The target was the phage tail assembly chaperone protein (TAC) from Lactobacillales.

Target sequence: MIEEQLIERLPKEPTVKQVRLALKFGKDFAQMEKMRTNTTDDVQSMDCYLEVIDSTVEFIKVILKLKPKETSELEEWTMERLIGLAFTLFYKLVNPTGVQTESSLEEVEKK

Starting nanobody, numbered sequentially: QGQLVESGGGLVQPGGSLRLSCADAGSMSFMHVYGWYRQAPGKERELVARILNPLLIDYADFVKGRFTISRDNAKSTLYLQMNSLKPEDTAMYYCAKGEFPNIPGKFDYWGQGTRVTVSA

Predicted complex (target, then binder):
Amino acid sequence: MIEEQLIERLPKEPTVKQVRLALKFGKDFAQMEKMRTNTTDDVQSMDCYLEVIDSTVEFIKVILKLKPKETSELEEWTMERLIGLAFTLFYKLVNPTGVQTESSLEEVEKK
Amino acid sequence: QGQLVESGGGLVQPGGSLRLSCADAGSMSFMHVYGWYRQAPGKERELVARILNPLLIDYADFVKGRFTISRDNAKSTLYLQMNSLKPEDTAMYYCAKGEFPNIPGKFDYWGQGTRVTVSA
């Protein structure tokens, strides 16, 4: 599988459902990373890693409508490749134009 | 930590070129989104370009074809190659870094800026 071809499966205009799935993935990822870094329990840390892998694969699978063989091929990818694809999908779904509005920029500046 | 330091600004004639650099004193990882912003006097700060990886590079409409954003994770440095500069490009240029997940329009760390002046 090649990421450039996979990304073309995204619609040009994402649906509300797709945006919700992306935001849920991003939230879950951030929560798992926070728990993983805050724990002193090595088993709990490894469980957080496993949850990150599973939720990342599930997000890619659902968003790209992967076939079972395509989903199992993700297990042969490096973590960087897998998470890199997931982040690419996330940003394309959440901010597909890549251009910030003036109001968004003003809110960033005020903070 | 997110300490960002821009360099490479200066005075250049219309049609000239400049290469901006942004050093990230922290670490530059594949999970970090970076952007270049600019602000001319009396105007609002605006996105110039953003990059996550080769699959996610976006340019503002006014920049397309003239500027190129790139990153070198090993050197922890973000670049903006600016060609065919116009007087309208005169502004303070800022480097920005987002922690994942990055909400649209939100960057967590900003540099102090480097000045670009395009004038005859």

All structures and binding effects here were estimated by computation, and none was tested experimentally.

## Step 1: P104S

The modeled complex suggested that P104S left binding about where it started. In the binder's CDR3, P104 had rested against target V94, whereas serine only grazed target L105. The pose shifted, and binder I103 reached target F90 while binder V33 lost target Y91, so gains and losses may have canceled. The starting design remained the parent sequence, meaning the best so far and the basis for the next mutation.

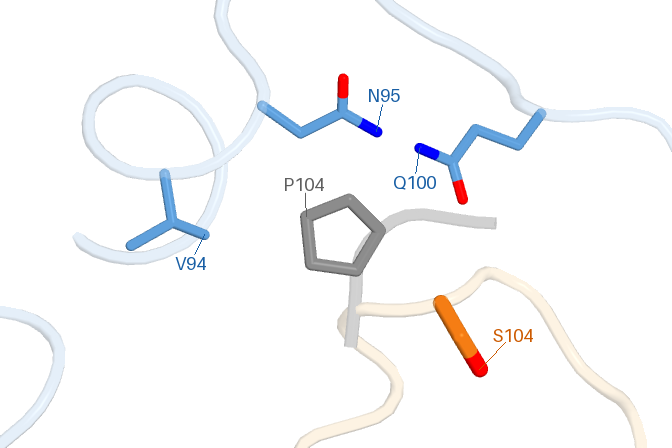
P104S is shown with the old side chain in gray, the new one in orange, and target V94, N95 and Q100 in blue. In every panel, a dashed line is a polar contact in that particular model; the text counts only contacts that most of the models share.

## Step 2: F30L

F30L was worth a look, because it improved predicted binding. This CDR1 phenylalanine had lain against E80 and I83 on a target helix, and leucine kept those contacts while adding target F87. Binder F100 also gained target F25, although binder L55 lost a backbone hydrogen bond with target K92. The smaller, still hydrophobic side chain may have let the binder settle closer to these aromatic residues. F30L was carried forward.

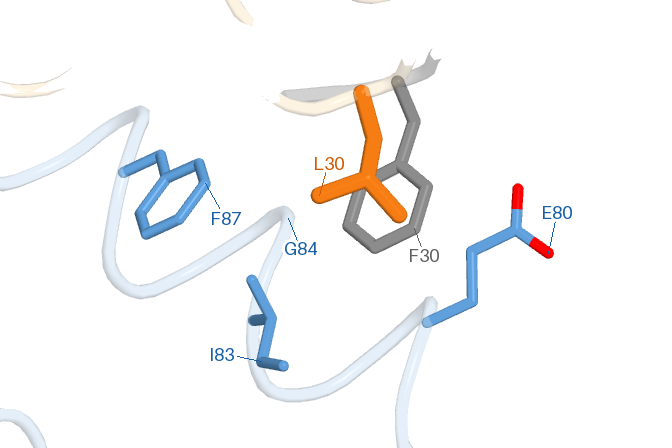
F30L is shown with target E80, I83, G84 and F87.

## Step 3: L55G

The predicted outcome of L55G was a large loss of binding relative to the parent sequence. From CDR2, L55 had contacted target E3, E4, I7 and T88, and with glycine the binder could not be placed reliably. Removing the side chain probably cost that packing and may also have loosened the loop. Leucine stayed.

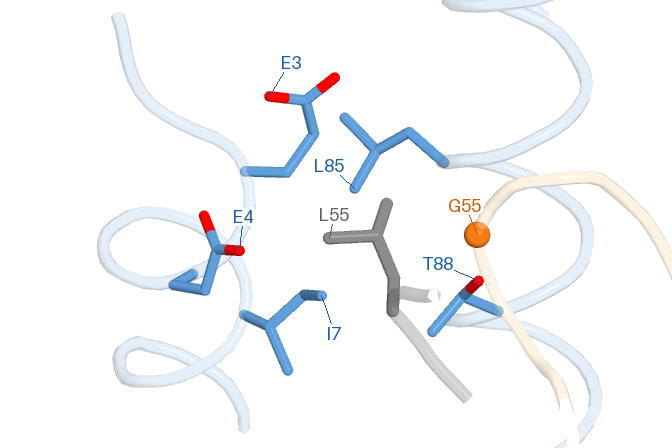
L55G is shown with target E3, E4, I7, L85 and T88.

## Step 4: N102L

For N102L, the computed binding verdict was unfavorable. The CDR3 asparagine had sat against target Y91, but leucine met target F90 instead. In the shifted pose, binder L30 lost target F87, and binder F100 lost target F25 and F29. The new hydrophobic contact apparently did not repay the disruption around it, and the mutation was dropped.

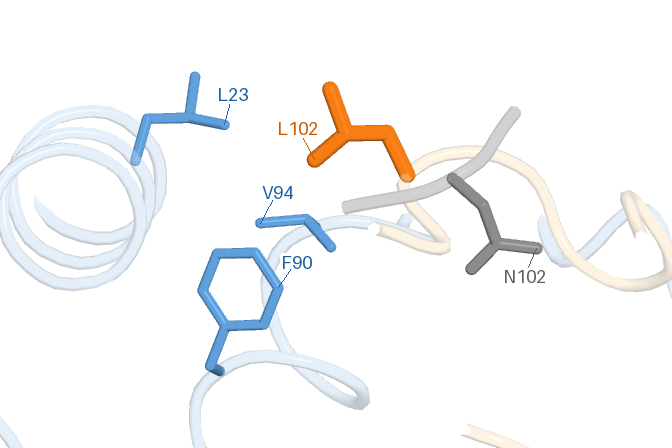
N102L is shown with target L23, F90 and V94, with the old binder overlaid on the new pose.

## Step 5: P104R

With the parent sequence as the baseline, P104R lowered predicted affinity. Proline had nestled against target V94 and N95, while arginine only brushed target E107. Binder I103 took over the V94 contact, but binder L56, F100 and P101 lost target K92, F25 and G26, respectively. A long, charged chain seemed a poor substitute for a compact ring that restrains the backbone, and proline was retained.

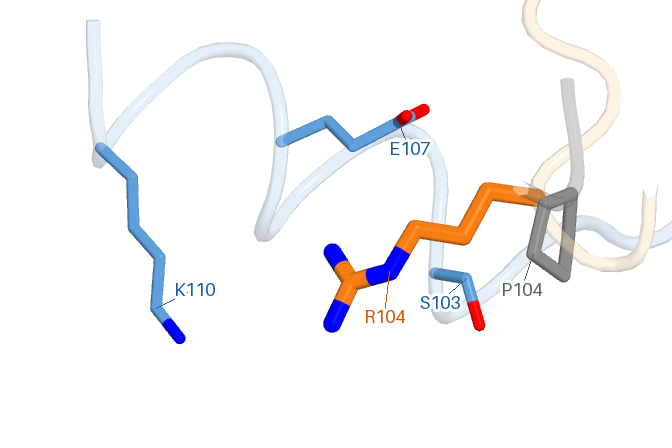
P104R is shown with target S103, E107 and K110, with the old binder superimposed on the new pose.

## Step 6: R50L

Modeling suggested that R50L bound about as well as the parent sequence. The CDR2 arginine had hydrogen-bonded to the backbone of target N95 and leaned on target G98. After a shift in pose, leucine contacted V99 in the same target loop, which may have offset the lost interactions. The parent sequence was unchanged.

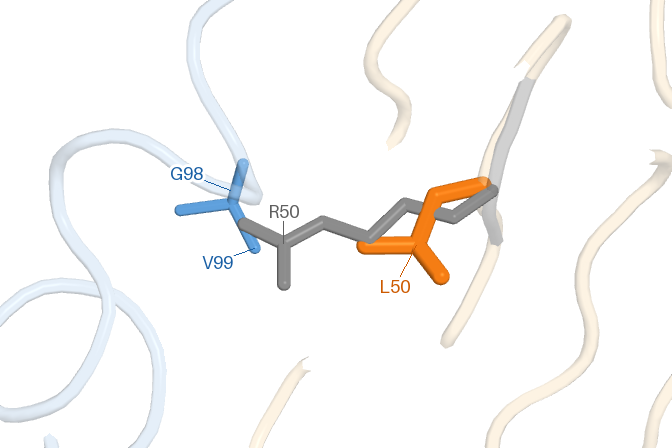
R50L is shown with target G98 and V99, with the old binder overlaid on the new pose.

## Step 7: V33I

V33I deserved a look, because it strengthened predicted binding. Valine and isoleucine at this CDR1 position both lay against target Y91, so the contacts alone did not explain the gain. The extra carbon may have filled the space beside the ring more snugly while preserving the beta-branched shape. The parent sequence now carried F30L+V33I.

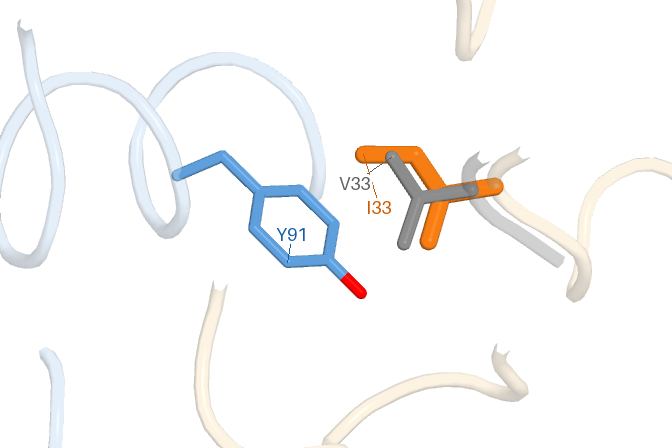
V33I is shown with target Y91.

## Step 8: F100D

The modeled result of F100D was a severe loss of target engagement. In CDR3, F100 had been surrounded by target F25, G26, F29, F87, F90 and Y91, whereas aspartate made no lasting contact. The pose moved, and binder L30 lost target F87. This largely aromatic patch probably suited a broad nonpolar ring and offered little to compensate for stripping water from a carboxylate. Phenylalanine stayed.

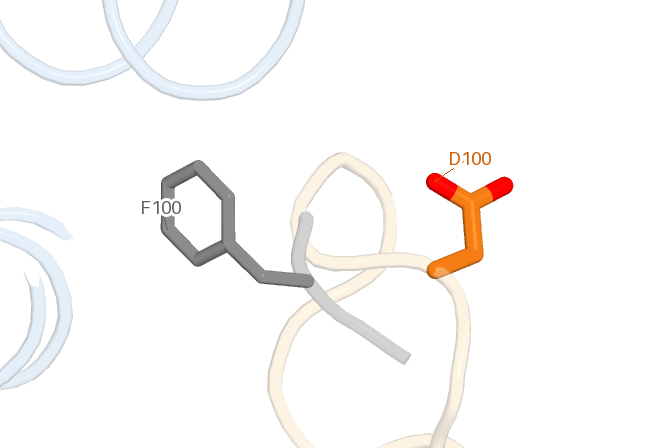
F100D is shown with the old binder overlaid on the new pose and no target residue near enough to draw.

## Step 9: G98L

For G98L in the binder's CDR3, the predicted binding verdict was strongly unfavorable. Glycine had made no consistent target contact, and leucine only skimmed target Y91. The losses appeared elsewhere: binder L30 left target F87, and binder F100 left target F25 and Y91 while gaining target A30. Glycine may have provided the room or backbone geometry needed to position F100, and it was kept.

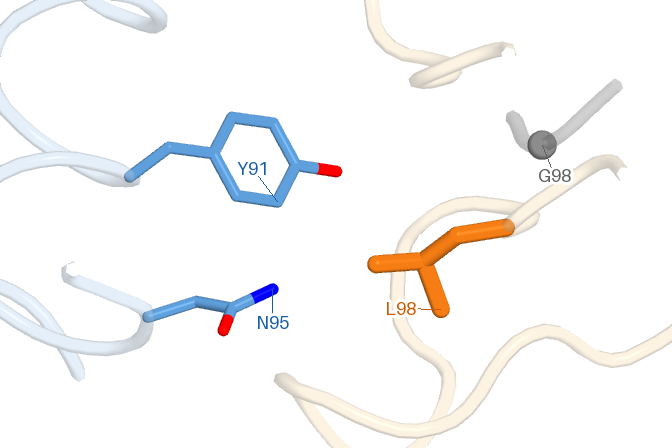
Binder G98L is shown with target Y91 and N95.

## Step 10: P104S

Against the F30L+V33I parent sequence, P104S sharply lowered predicted affinity. Here proline had contacted target Y91, V94 and N95, and serine found no stable partner. Binder R50 also lost target N95 and G98, and binder N53 lost its hydrogen bond to the backbone of target G84. The same mutation had been roughly neutral in step 1, suggesting that the interface had come to depend more on proline. It was not carried forward.

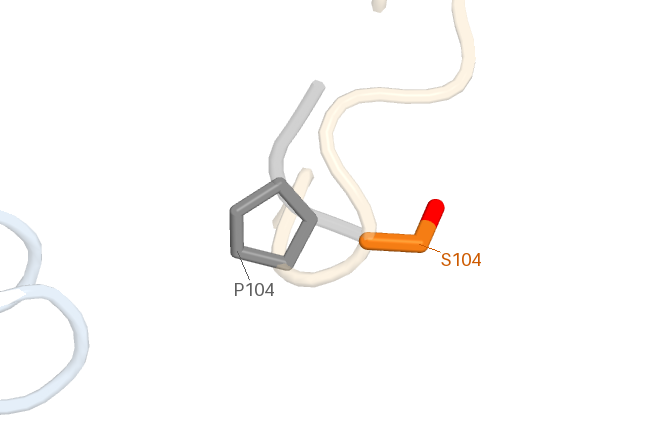
P104S is shown with the old binder superimposed on the new pose and no target residue close enough to include.

## Step 11: P104N

The modeled complex suggested that P104N loosened binding relative to the parent sequence. Asparagine traded proline's packing against target Y91, V94 and N95 for a glancing contact with target V99. As the pose shifted, binder Y37 gained target Q100 and binder P101 lost target G26. Like serine and arginine, asparagine probably could not reproduce the ring's fit and rigidity, and proline stayed.

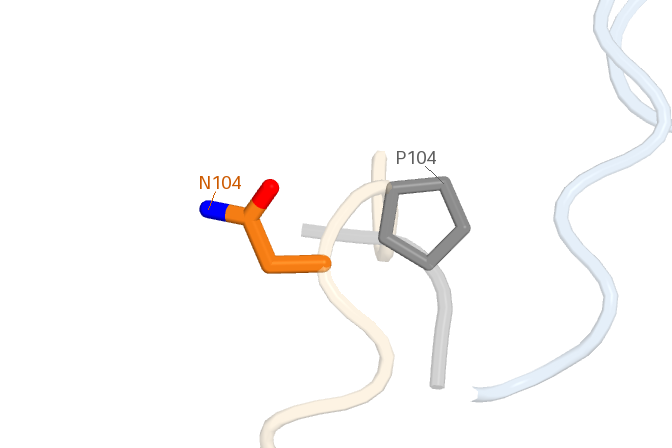
P104N is shown with the old binder overlaid on the new pose and no target residue within drawing range.

## Step 12: N102Y

N102Y was worth a look, because it greatly impaired predicted binding. In this parent sequence, N102 hydrogen-bonded to target Y91, but tyrosine held no steady contact. Binder L30, L47 and R50 lost their packing against target F87, V99 and G98, respectively. Tyrosine can form hydrogen bonds too, but its bulk and reach probably did not fit this site. The mutation was dropped.

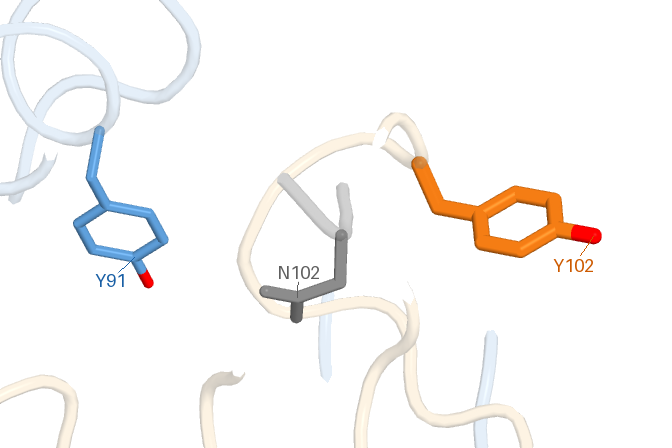
N102Y is shown with target Y91.

## Step 13: N102D

The computed outcome of N102D was a large drop in binding. Aspartate lost the hydrogen bond to target Y91 and made no persistent contact in its place. Binder L30 and L47 lost target F87 and V99, respectively, and binder L56 traded target K92 for T88. Aspartate is nearly the size of asparagine, so the added charge or missing amide donor was a likelier cause than bulk. Asparagine was retained.

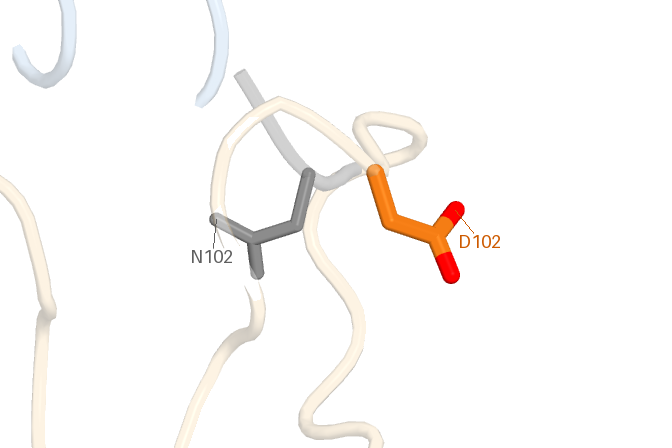
N102D is shown with the old binder superimposed on the new pose and no target residue near enough to draw.

## Step 14: N102L

For N102L on the F30L+V33I parent sequence, the modeled verdict was very unfavorable to binding. Leucine's side chain could not hydrogen-bond to target Y91 and had no stable contact. Binder L30, L47 and L55 lost target F87, V99 and T88, respectively. Together with the earlier leucine, tyrosine and aspartate results, this pointed to a preference for a small, neutral amide. The parent sequence stood.

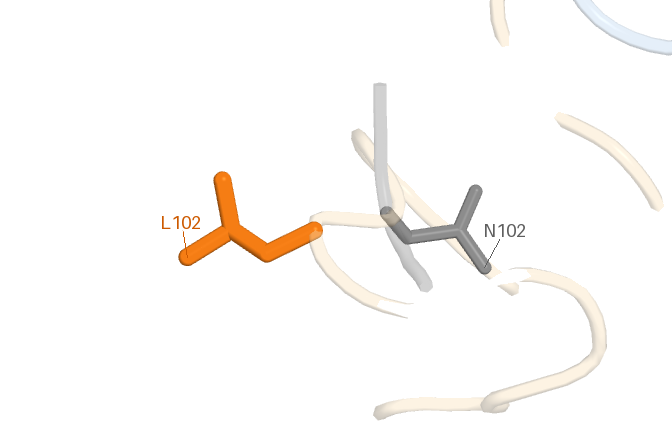
N102L is shown with the old binder overlaid on the new pose and no target residue close enough to include.

## Step 15: L56W

Compared with the parent sequence, L56W greatly reduced predicted affinity. This CDR2 leucine had lain against target Y91 and K92, and tryptophan extended that footprint to target N95 and G98. However, the pose shifted, binder R50 lost its hydrogen bond to target N95, and binder L30 and L47 lost target F87 and V99, respectively. The large ring apparently won its contacts at the expense of the wider interface, and leucine was kept.

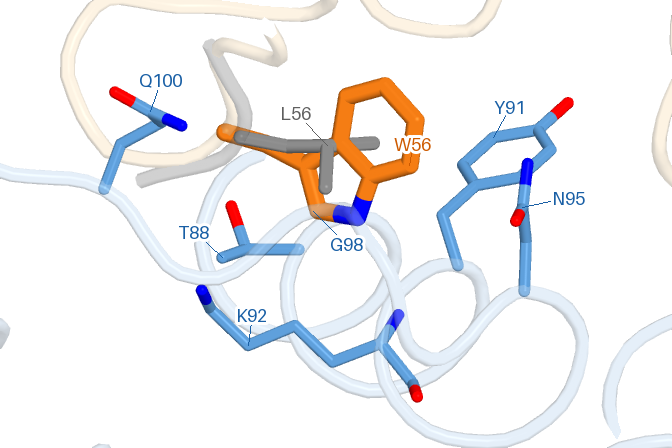
L56W is shown with target T88, Y91, K92, N95, G98 and Q100, with the old binder overlaid on the new pose.

## Step 16: R50L

The modeled complex suggested that R50L left binding essentially unchanged from the parent sequence. Arginine's hydrogen bond to the target N95 backbone and its contact with target G98 disappeared, and this time leucine found no regular partner. Those interactions therefore seemed to contribute little overall, perhaps because water could satisfy the same polar groups. The mutation was not adopted.

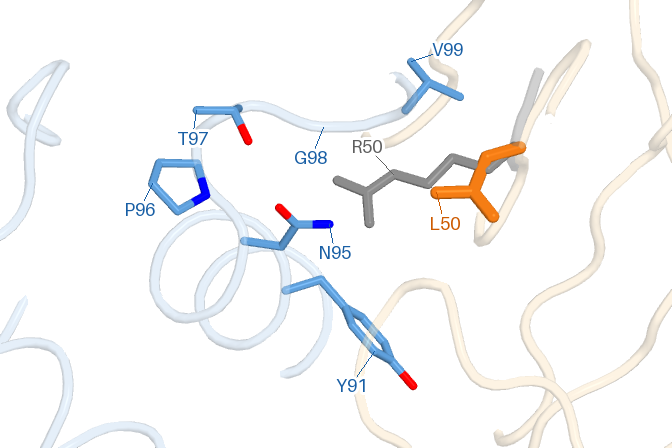
R50L is shown with target Y91, N95, P96, T97, G98 and V99.

## The resulting design

The best design was F30L+V33I. It was predicted to bind far better than the start, with moderate confidence in the modeled interface.

Final sequence: QGQLVESGGGLVQPGGSLRLSCADAGSMSLMHIYGWYRQAPGKERELVARILNPLLIDYADFVKGRFTISRDNAKSTLYLQMNSLKPEDTAMYYCAKGEFPNIPGKFDYWGQGTRVTVSA

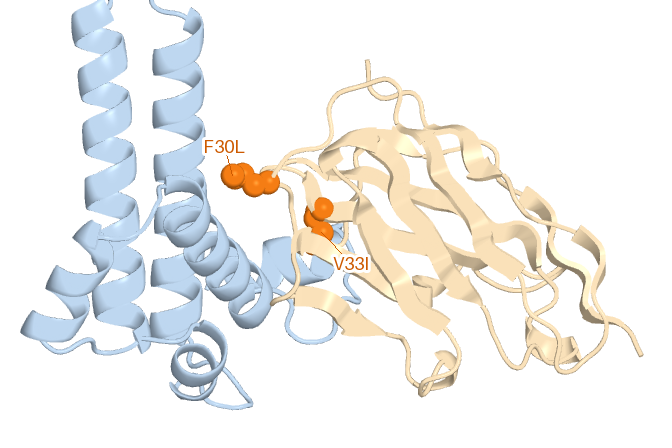
The whole final complex is shown with the target in pale blue, the binder in pale orange, and the F30L+V33I side chains as orange spheres.

The predictions favored well-fitted hydrophobic side chains against the target's aromatic helical surface. Binder F100 supplied a ring to the patch around target F29, F87 and F90. In CDR1, leucine was preferred to phenylalanine at 30, and isoleucine to valine at 33. In CDR2, leucine suited both 55, against the target's N-terminal helix, and 56, beside target Y91 and K92. Binder M31, L52, N53 and P101 also lined the interface but were never varied.

Around F100, the models favored glycine at binder position 98, asparagine at 102 for its hydrogen bond to target Y91, and proline at 104, particularly once F30L+V33I was present. Binder position 50 accepted arginine or leucine. The predictions argued against removing the binder's side chain at 55, adding bulk at 56, 98 or 102, or placing a negative charge at 100 or 102.